# Fitting a two-helix minibinder to Hcp

Hcp is a component of the type VI secretion system of Gammaproteobacteria, where it forms rings that stack into a tube.

The target sequence: MILVKFDKEIKGTSTVKGHEGWIEFNSYSLSIARHIQVQGADRDVGQAYMSELVLDKGADKTSPEFFIQSLVGKAFDKATIVVMHAAGAGKSSQKLLTIELVKPIVSSFSTCCAANCRPEEHISLNFVKINYKYNHFDGDIEKGSVEKSYDLIAKE

The starting binder, a minibinder of 63 residues: DEEFYRRARRRMAEMEAEERRLFPEYLRGGGDRNSSTYRVYRHLLSQLRYFRRLYRQYLREQQ

A model of the two together, with the target as the first chain:
């Protein structure tokens, strides 16, 4: 389960305890690449560049807002993406991964629909800084967490 | 704040220079989406486009 919240709330449909009103997505993707140039026996490693973060969902009540945000929206202050593991009965869902984006903007909104199907939507977010946090669980018990961040402007 | 946008402008200049250096290699790659050159170039363009948008918005707000 993937849940997303923007600091200027786009009200979603989540009923997950602690994440009520968050927006449910089916998938996210992010890639990082460096240019490696080989000259003779040497390797030259260039700077790293990061893709936009891409989110996929079926159409829901938030779709018109993402449509207009992609056309005329300004950057938000923050967006939070949470990847959750379902907990057992009577237990809170477990946050496996938390991604925080600083100054995210809706850079694209793509929609397609086959006849008699629910529309699918692709939403791209650009940003200036990313925080990437992973929580390790052994069953229902959190064993620890690791967090790293990168500022795309400062390159650190 | 002014310091953030000064740093952003310097970063944009670096990225513009990098784009010029990568462009010939990107063309020679013929659009191979699996190559590191293709991915780096596309990611760079995406970041640069956003930083330019941010900077333009800042300048408008200074009027």
């Amino acid at each position: 389960m993937i849940l997303v919240k923007f600091d200027k709330e786009i009200k979603g449909t989540s009923t997950v305890k602690g994440h009520e009103g968050w927006i449910e997505f089916n998938s996210y993707s992010l890639s990082i690449a460096r240019h490696i140039q080989v000259q003779g026996a040497d390797r030259d490693v260039g700077q790293a560049y990061m893709s936009e973060l891409v989110l996929d969902k079926g159409a829901d009540k938030t779709s018109p807002e993402f449509f207009i945000q992609s056309l005329v929206g300004k950057a938000f202050d923050k967006a939070t993406i949470v990847v959750m593991h379902a907990a057992g009965a009577g237990k809170s869902s477990q946050k496996l991964l938390t991604i925080e984006l600083v100054k995210p903007i809706v850079s694209s909104f793509s929609t397609c629909c086959a006849a008699n199907c629910r529309p699918e939507e692709h939403i791209s977010l650009n940003f200036v800084k990313i925080n990437y946090k992973y929580n390790h669980f052994d069953g229902d018990i959190e064993k620890g967490s690791v967090e790293k961040s990168y500022d795309l402007i400062a390159k650190e | 704040d002014e310091e953030f946008y000064r740093r952003a402008r310097r970063r944009m200049a670096e990225m513009e220079a990098e784009e010029r250096r990568l462009f010939p290699e990107y063309l020679r790659g013929g659009g191979d989406r699996n190559s590191s050159t293709y991915r780096v170039y596309r990611h760079l363009l995406s970041q640069l486009r956003y930083f330019r948008r941010l900077y333009r918005q800042y300048l408008r707000e200074q009027q």

The site spans several strands and their neighboring loops. The binder's helix 2 lies across the target's Ser31 to His35, Tyr49 to Glu52 and Asn126 to Val128. Helix 1 runs alongside, reaching from the target's Lys103 past Ile153 and Lys155 to His35.

Every structure here is predicted, and every verdict on binding comes from scoring those predictions, with nothing measured. Each trial makes one or more substitutions in the baseline, the best design so far.

## The target's Ile153 and the strands around Tyr49

Trial 1: what does Ala8Phe do? The binder's Ala8, in helix 1, rests against the target's Ile153.

Result: The variant is inferior by the score and is dropped. Phe8 still touches Ile153, but the binder's Phe4 loses the target's Lys103 and Val128. A rigid ring here may crowd its neighbor out of place.

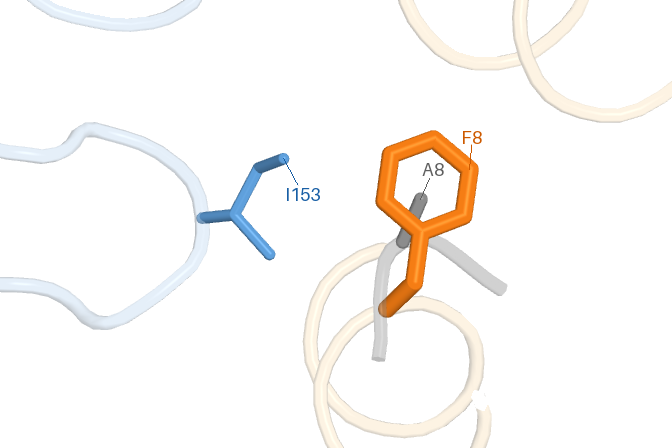
Ala8Phe beside the target's Ile153, with the old side chain in gray, the new one in orange and target residues in blue. Throughout, dashed lines are the polar contacts of just the one model drawn; the text follows the consensus of the predictions, so the two can differ.

Trial 2: how does His43Phe fare? In helix 2, His43 hydrogen-bonds to the target's Ser31 and lies against Tyr49, Met50 and Ser51.

Result: By the model, this design is more likely to bind, and it becomes the baseline. Phe43 gives up the hydrogen bond but touches all four residues, plus the target's Ile32 and Ala33. The binder's Gln47 loses contact with Tyr49. Broad nonpolar packing seems to be worth more here than the polar link.

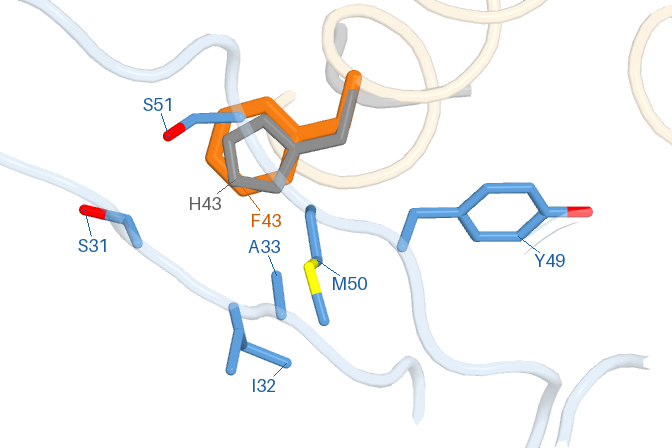
His43Phe among the target's Ser31, Ile32, Ala33, Tyr49, Met50 and Ser51.

Trial 3: what comes of combining Arg7Met, Glu14Asp and Gln47Glu? Arg7 grazes the target's Ile153, and Glu14 forms a salt bridge with Lys155. The binder's Gln47 hydrogen-bonds to the target's Met50 backbone and touches Leu152.

Result: The combination is far inferior by the score and is set aside. The model cannot place it reliably. Glutamate lacks glutamine's hydrogen-bond donor and aspartate shortens the salt bridge's reach, but no single substitution can be blamed.

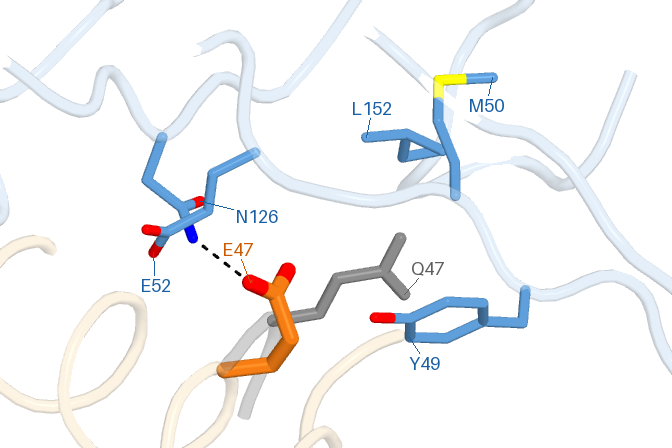
Gln47Glu near the target's Tyr49, Met50, Glu52, Asn126 and Leu152.

Trial 4: what about Val40Leu? Val40, in helix 2, sits against the target's Ala33, Arg34, His35 and Tyr49.

Result: The model finds binding much less likely, so valine stays. Leu40 keeps His35 and Tyr49 but trades Ala33 and Arg34 for the target's Gln47. The binder's Arg39, Phe43 and Gln47 also lose contacts. Leucine's forked end may fit poorly and shift the helix.

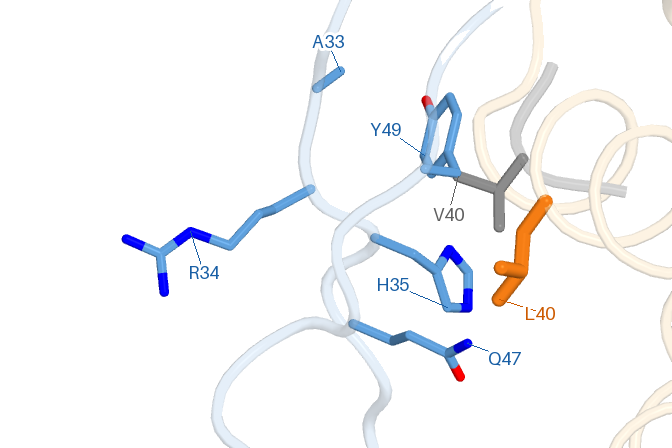
Val40Leu with the target's Ala33, Arg34, His35, Gln47 and Tyr49.

Trial 5: what happens with Phe43Tyr? This adds a hydroxyl to the ring nestled between the target's Ser31 to Ala33 and Tyr49 to Ser51.

Result: Tyrosine is far inferior by the score, and Phe43 remains. No dependable binding position emerges. Perhaps the hydroxyl has neither room nor a partner in this spot.

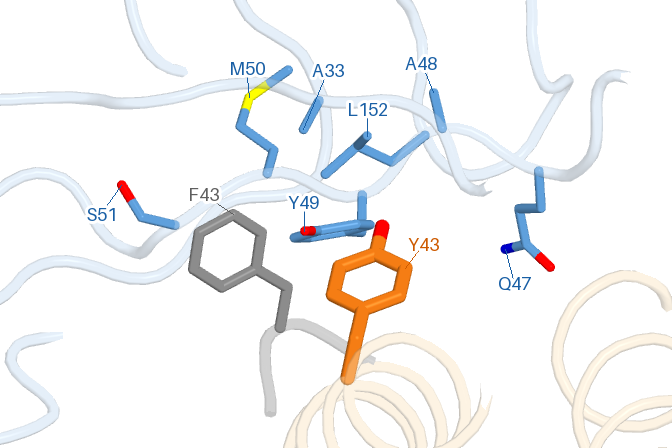
Phe43Tyr near the target's Ala33, Gln47, Ala48, Tyr49, Met50, Ser51 and Leu152.

## Along helix 1

Trial 6: how do Phe4Tyr, Arg11Glu and Gln47Thr behave together? Phe4 touches the target's Lys103, Val128 and Ile153. Arg11 hydrogen-bonds to the Leu152 backbone and lies against Ile153 and the like-charged Lys155. The binder's Gln47 contacts the target's Met50 and Leu152.

Result: This trio is much less likely to bind, by the model, and is discarded. Its placement is uncertain. Glutamate should suit a nearby lysine, but it cannot donate arginine's hydrogen bond, and either of the other substitutions could also be responsible.

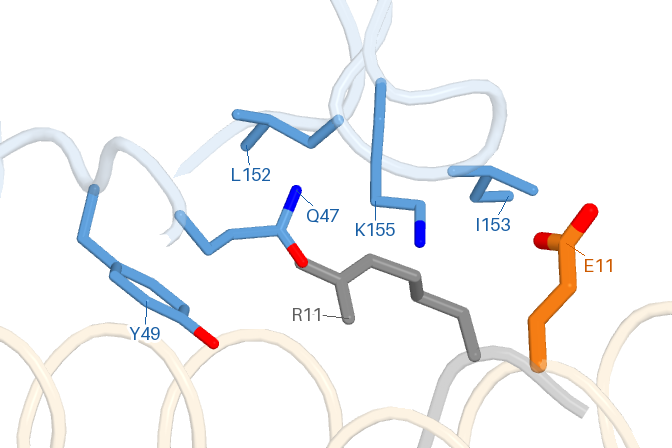
Arg11Glu, overlaid on the earlier design's pose, with the target's Gln47, Tyr49, Leu152, Ile153 and Lys155.

Trial 7: what does Arg7Ile do on its own? Arg7 only brushes the target's Ile153.

Result: The score marks the variant as far inferior, so arginine stays. The prediction settles on no trustworthy arrangement, and the one faint contact does not explain so large a loss.

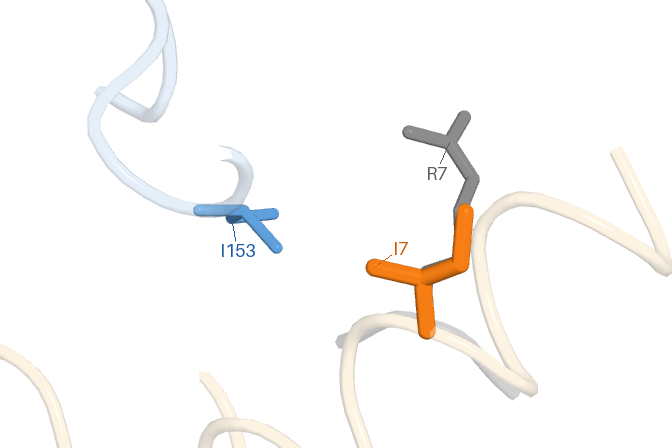
Arg7Ile beside the target's Ile153.

Trial 8: and Met15Phe? Met15 leans on the target's Tyr49.

Result: Predicted binding becomes much less likely, and Met15 is retained. The model cannot dock the variant with confidence. Flexible methionine may fit a space that a stiff ring cannot.

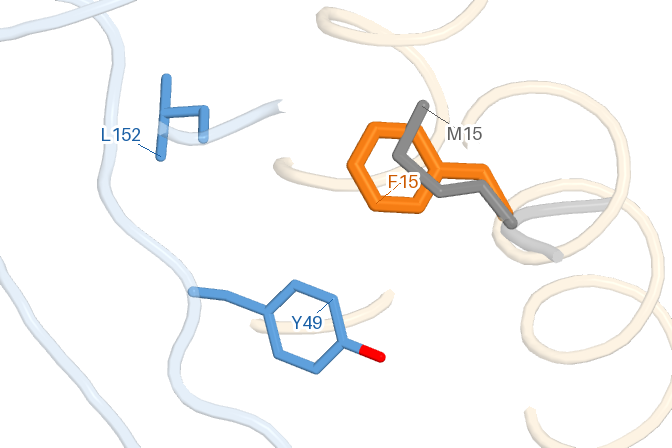
Met15Phe next to the target's Tyr49 and Leu152.

## The center of the interface and its flanks

Trial 9: what follows from Glu18Asp, Val40Met and Gln47Arg? Glu18 skims the target's Tyr49, and Val40 touches Ala33, Arg34, His35 and Tyr49. The binder's Gln47 bonds to the target's Met50 backbone and contacts Leu152.

Result: The set is superior by the score, and all three enter the baseline. Asp18 hydrogen-bonds to the target's Gln47. Unbranched Met40 keeps all of valine's partners, as leucine did not. Arg47 hydrogen-bonds to Asn126 and the backbones of Met50 and Ser51, while lying against Phe127 and Leu152.

Elsewhere, the binder's Leu22 gains the target's Tyr49, Arg39 loses Ala33, and Ser46 loses side-chain hydrogen bonds to Glu52 and Asn126. This trial alone cannot divide the credit.

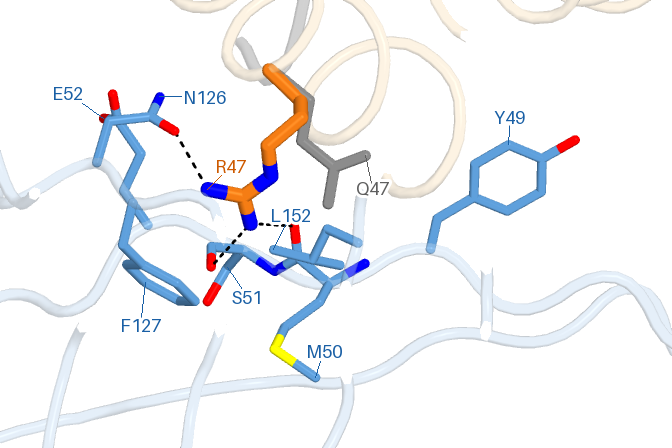
Gln47Arg among the target's Tyr49, Met50, Ser51, Glu52, Asn126, Phe127 and Leu152.

Trial 10: what is the effect of Phe51Trp? Phe51, in helix 2, meets a hydrophobic patch made of the target's Val128, Leu152 and Ile153.

Result: By the model, the variant is much less likely to bind, so Phe51 stays. No reliable complex is predicted. Tryptophan's double ring is probably too large for the space.

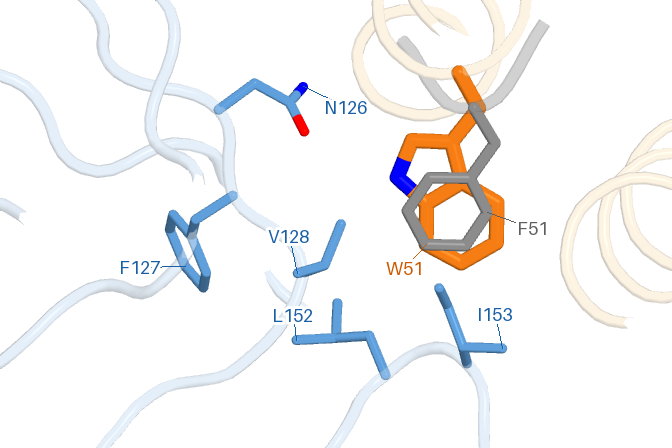
Phe51Trp with the target's Asn126, Phe127, Val128, Leu152 and Ile153.

Trial 11: how does Tyr5Phe compare? Tyr5, early in helix 1, has only a glancing contact with the target's Lys103.

Result: The two are about level by the score, and the baseline stands. Phe5 has no consistent target contact, which suggests that the hydroxyl contributes little.

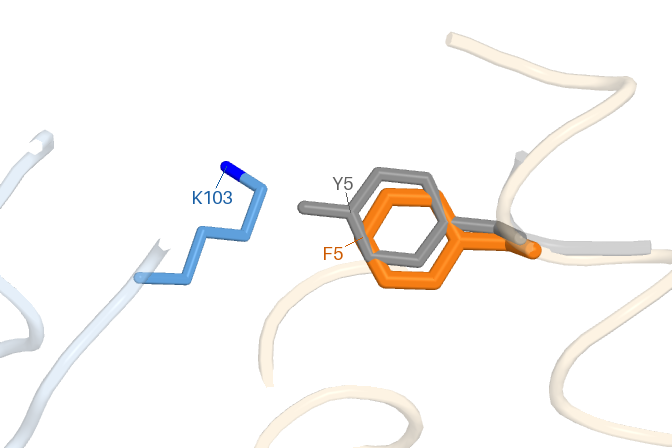
Tyr5Phe near the target's Lys103.

Trial 12: what do Asp18His, Phe43Trp and Tyr50Leu do together? Asp18 hydrogen-bonds to the target's Gln47, and Phe43 touches Ser31 and Tyr49 to Ser51. Tyr50 bonds to the Lys103 backbone and covers Ile105, Asn126 and Phe127.

Result: The variant is far inferior by the score and is not kept. His18 touches the target's Gln47 and bonds to Tyr49, while Trp43 keeps the same partners. Leu50 retains its packing partners but lacks the backbone hydrogen bond, and the binder's Arg47 loses the target's Phe127. The missing bond or tryptophan's bulk could matter, though neither is isolated.

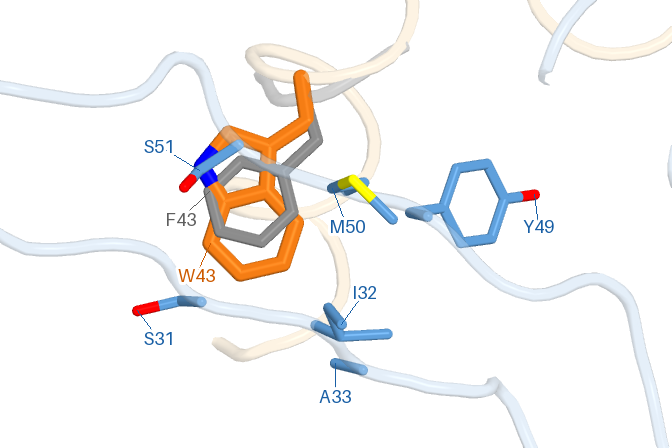
Phe43Trp among the target's Ser31, Ile32, Ala33, Tyr49, Met50 and Ser51.

Trial 13: what happens when Arg47Gln restores the original residue? Arg47 links the target's Met50 and Ser51 with Asn126, Phe127 and Leu152.

Result: The reversal is less likely to bind, by the model, so Arg47 remains. Glutamine keeps only the Met50 bond and the Leu152 contact. This isolates a benefit from arginine, probably because its long side chain brings several hydrogen-bond donors within reach of target oxygens.

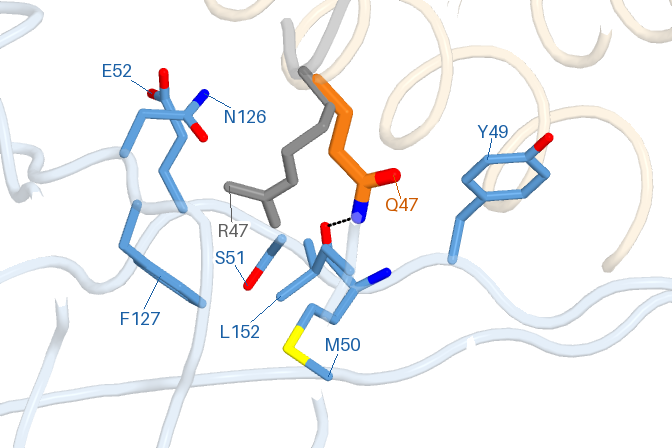
Arg47Gln with the target's Tyr49, Met50, Ser51, Glu52, Asn126, Phe127 and Leu152.

## The hydrophobic patch and the rim

Trial 14: how does Arg7Tyr fare? Arg7 still makes only slight contact with the target's Ile153.

Result: It is far inferior by the score, with no convincing placement, and is dropped. Every replacement tried here removes a positive charge, so charge may matter, but the contacts offer no explanation.

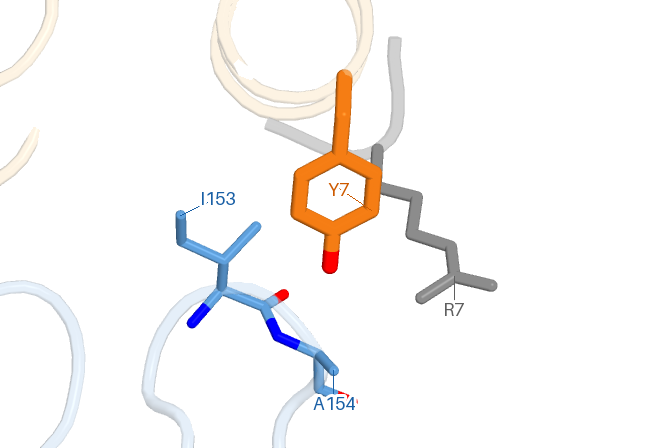
Arg7Tyr near the target's Ile153 and Ala154.

Trial 15: what does Glu25Ala change? Glu25, at the far end of helix 1, hydrogen-bonds to the target's His35.

Result: The predicted likelihood of binding is essentially unchanged, and the baseline keeps Glu25. Alanine makes no lasting contact. A bond at the rim competes with water and may be worth little.

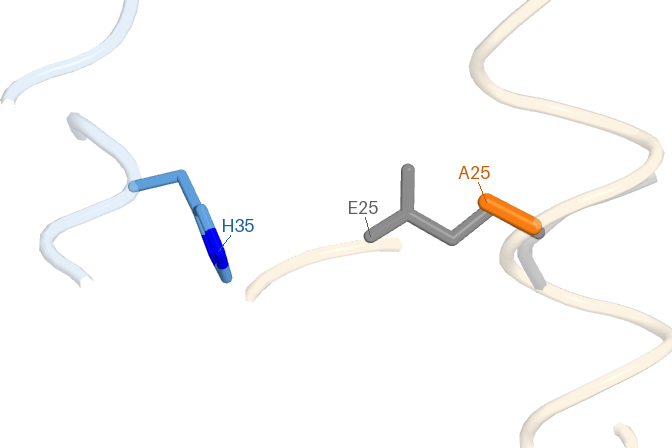
Glu25Ala beside the target's His35.

Trial 16: what about Phe51Tyr? The existing ring touches the target's Val128, Leu152 and Ile153.

Result: The model rates tyrosine much less likely to bind, so it is rejected. Tyr51 gains a hydrogen bond to the target's Phe127 backbone but loses Leu152. Together with the tryptophan result, this suggests a snug spot that resists larger or more polar rings.

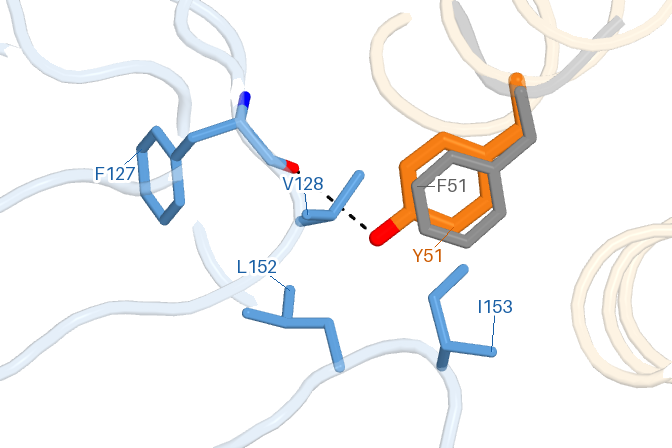
Phe51Tyr against the target's Phe127, Val128, Leu152 and Ile153.

Trial 17: how does Ala8Leu do? In this baseline, Ala8 hardly reaches the target's Ile153.

Result: Leucine is superior by the score and joins the baseline. Leu8 now packs against Ile153. It plausibly fills a gap that alanine leaves, without the crowding suspected for phenylalanine.

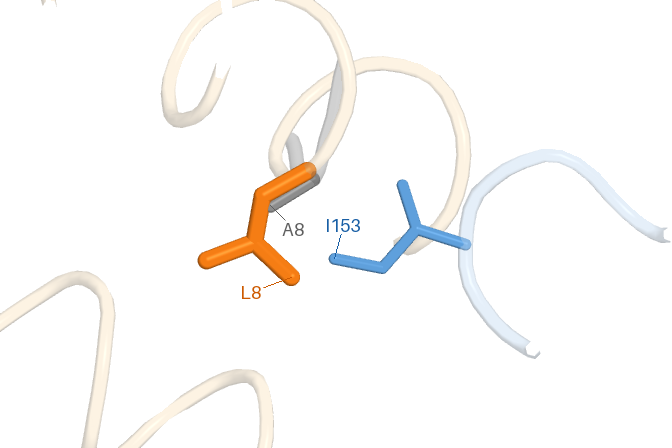
Ala8Leu beside the target's Ile153.

Trial 18: what comes of Phe4Glu, Ser46Asn and Arg47Gln? Phe4 touches the target's Lys103 and Ile153. Ser46 contacts Glu52 and makes a backbone hydrogen bond to Asn126. Arg47 holds its network, now including a bond to the Phe127 backbone.

Result: Binding is less likely, by the model, and the baseline holds. Glu4 forms a salt bridge with the target's Lys103 but leaves Ile153, Asn46 matches serine's contacts, and the binder's Gln47 keeps only Leu152. Nearby packing also shifts, with the binder's Phe51 losing the target's Val128. The decline agrees with trial 13, though the other substitutions may contribute.

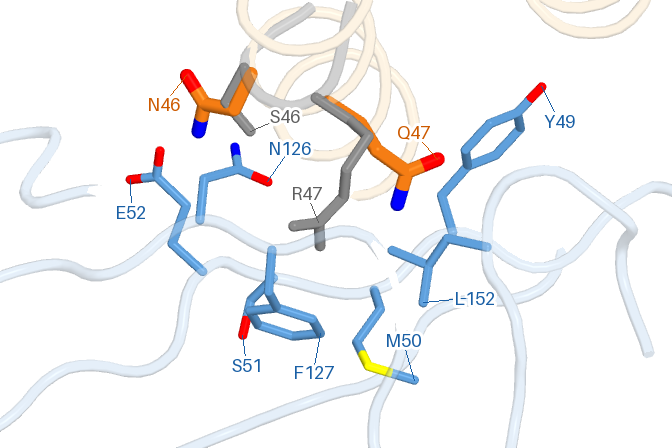
Arg47Gln and Ser46Asn near the target's Tyr49, Met50, Ser51, Glu52, Asn126, Phe127 and Leu152.

Trial 19: what does Ala13Val do? Ala13, in helix 1, has no regular contact with the target.

Result: The score is about the same, and alanine stays. Val13 does not engage the target either, which probably explains the tie.

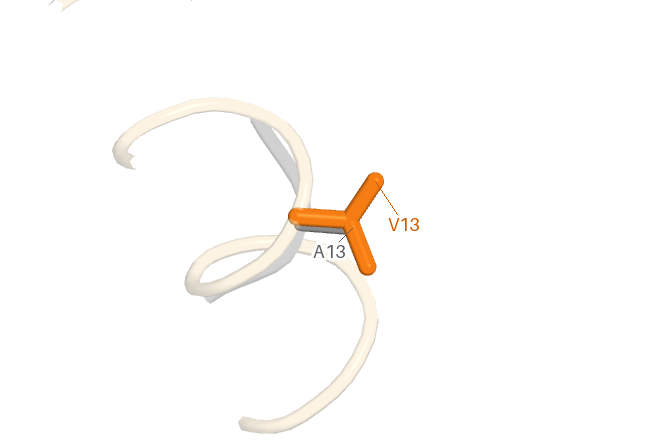
Ala13Val, with no target residue close enough to draw.

## What Hcp wants from a binder

The best design comes from trial 17 and carries Ala8Leu, Glu18Asp, Val40Met, His43Phe and Gln47Arg. It is far superior to the start by the score, and its interface is predicted with confidence.

Its sequence: DEEFYRRLRRRMAEMEADERRLFPEYLRGGGDRNSSTYRMYRFLLSRLRYFRRLYRQYLREQQ

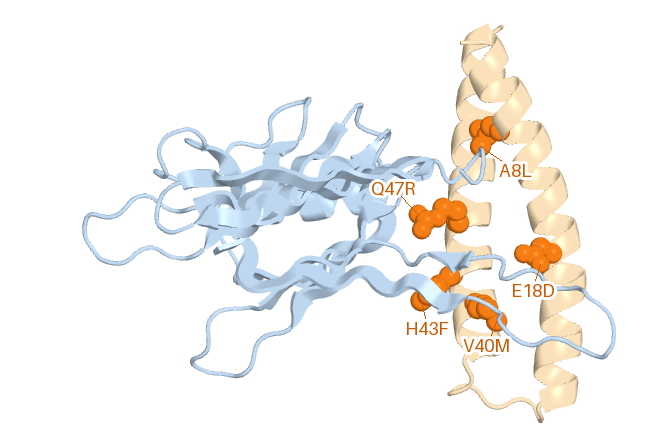
The whole final complex, with the target in pale blue, the binder in pale orange and side chains that differ from the start as orange spheres.

On helix 2, the predictions favor phenylalanine at 43, between the target's Ala33 and Tyr49, and at 51, against Val128, Leu152 and Ile153. They favor arginine at 47, donating hydrogen bonds to Asn126 and the backbones of Met50, Ser51 and Phe127. Tyr50 and Met40 complete this face by packing near the target's Ile105 and His35, respectively, although neither was tested alone.

On helix 1, they favor a medium-sized aliphatic residue at 8, covering the target's Ile153, and keeping Arg7 and Met15. The binder's Arg11 and Glu14 supply a bond to the target's Leu152 backbone and a salt bridge to Lys155, but their individual worth is unresolved. Positions 5, 13 and 25 tolerate the substitutions tried.

The models disfavor phenylalanine at 8 or 15, leucine at 40, tyrosine at 43, tyrosine or tryptophan at 51, and hydrophobic replacements for Arg7. Across this site they reward a close fit, and an added hydrogen bond does not necessarily make up for disturbed packing.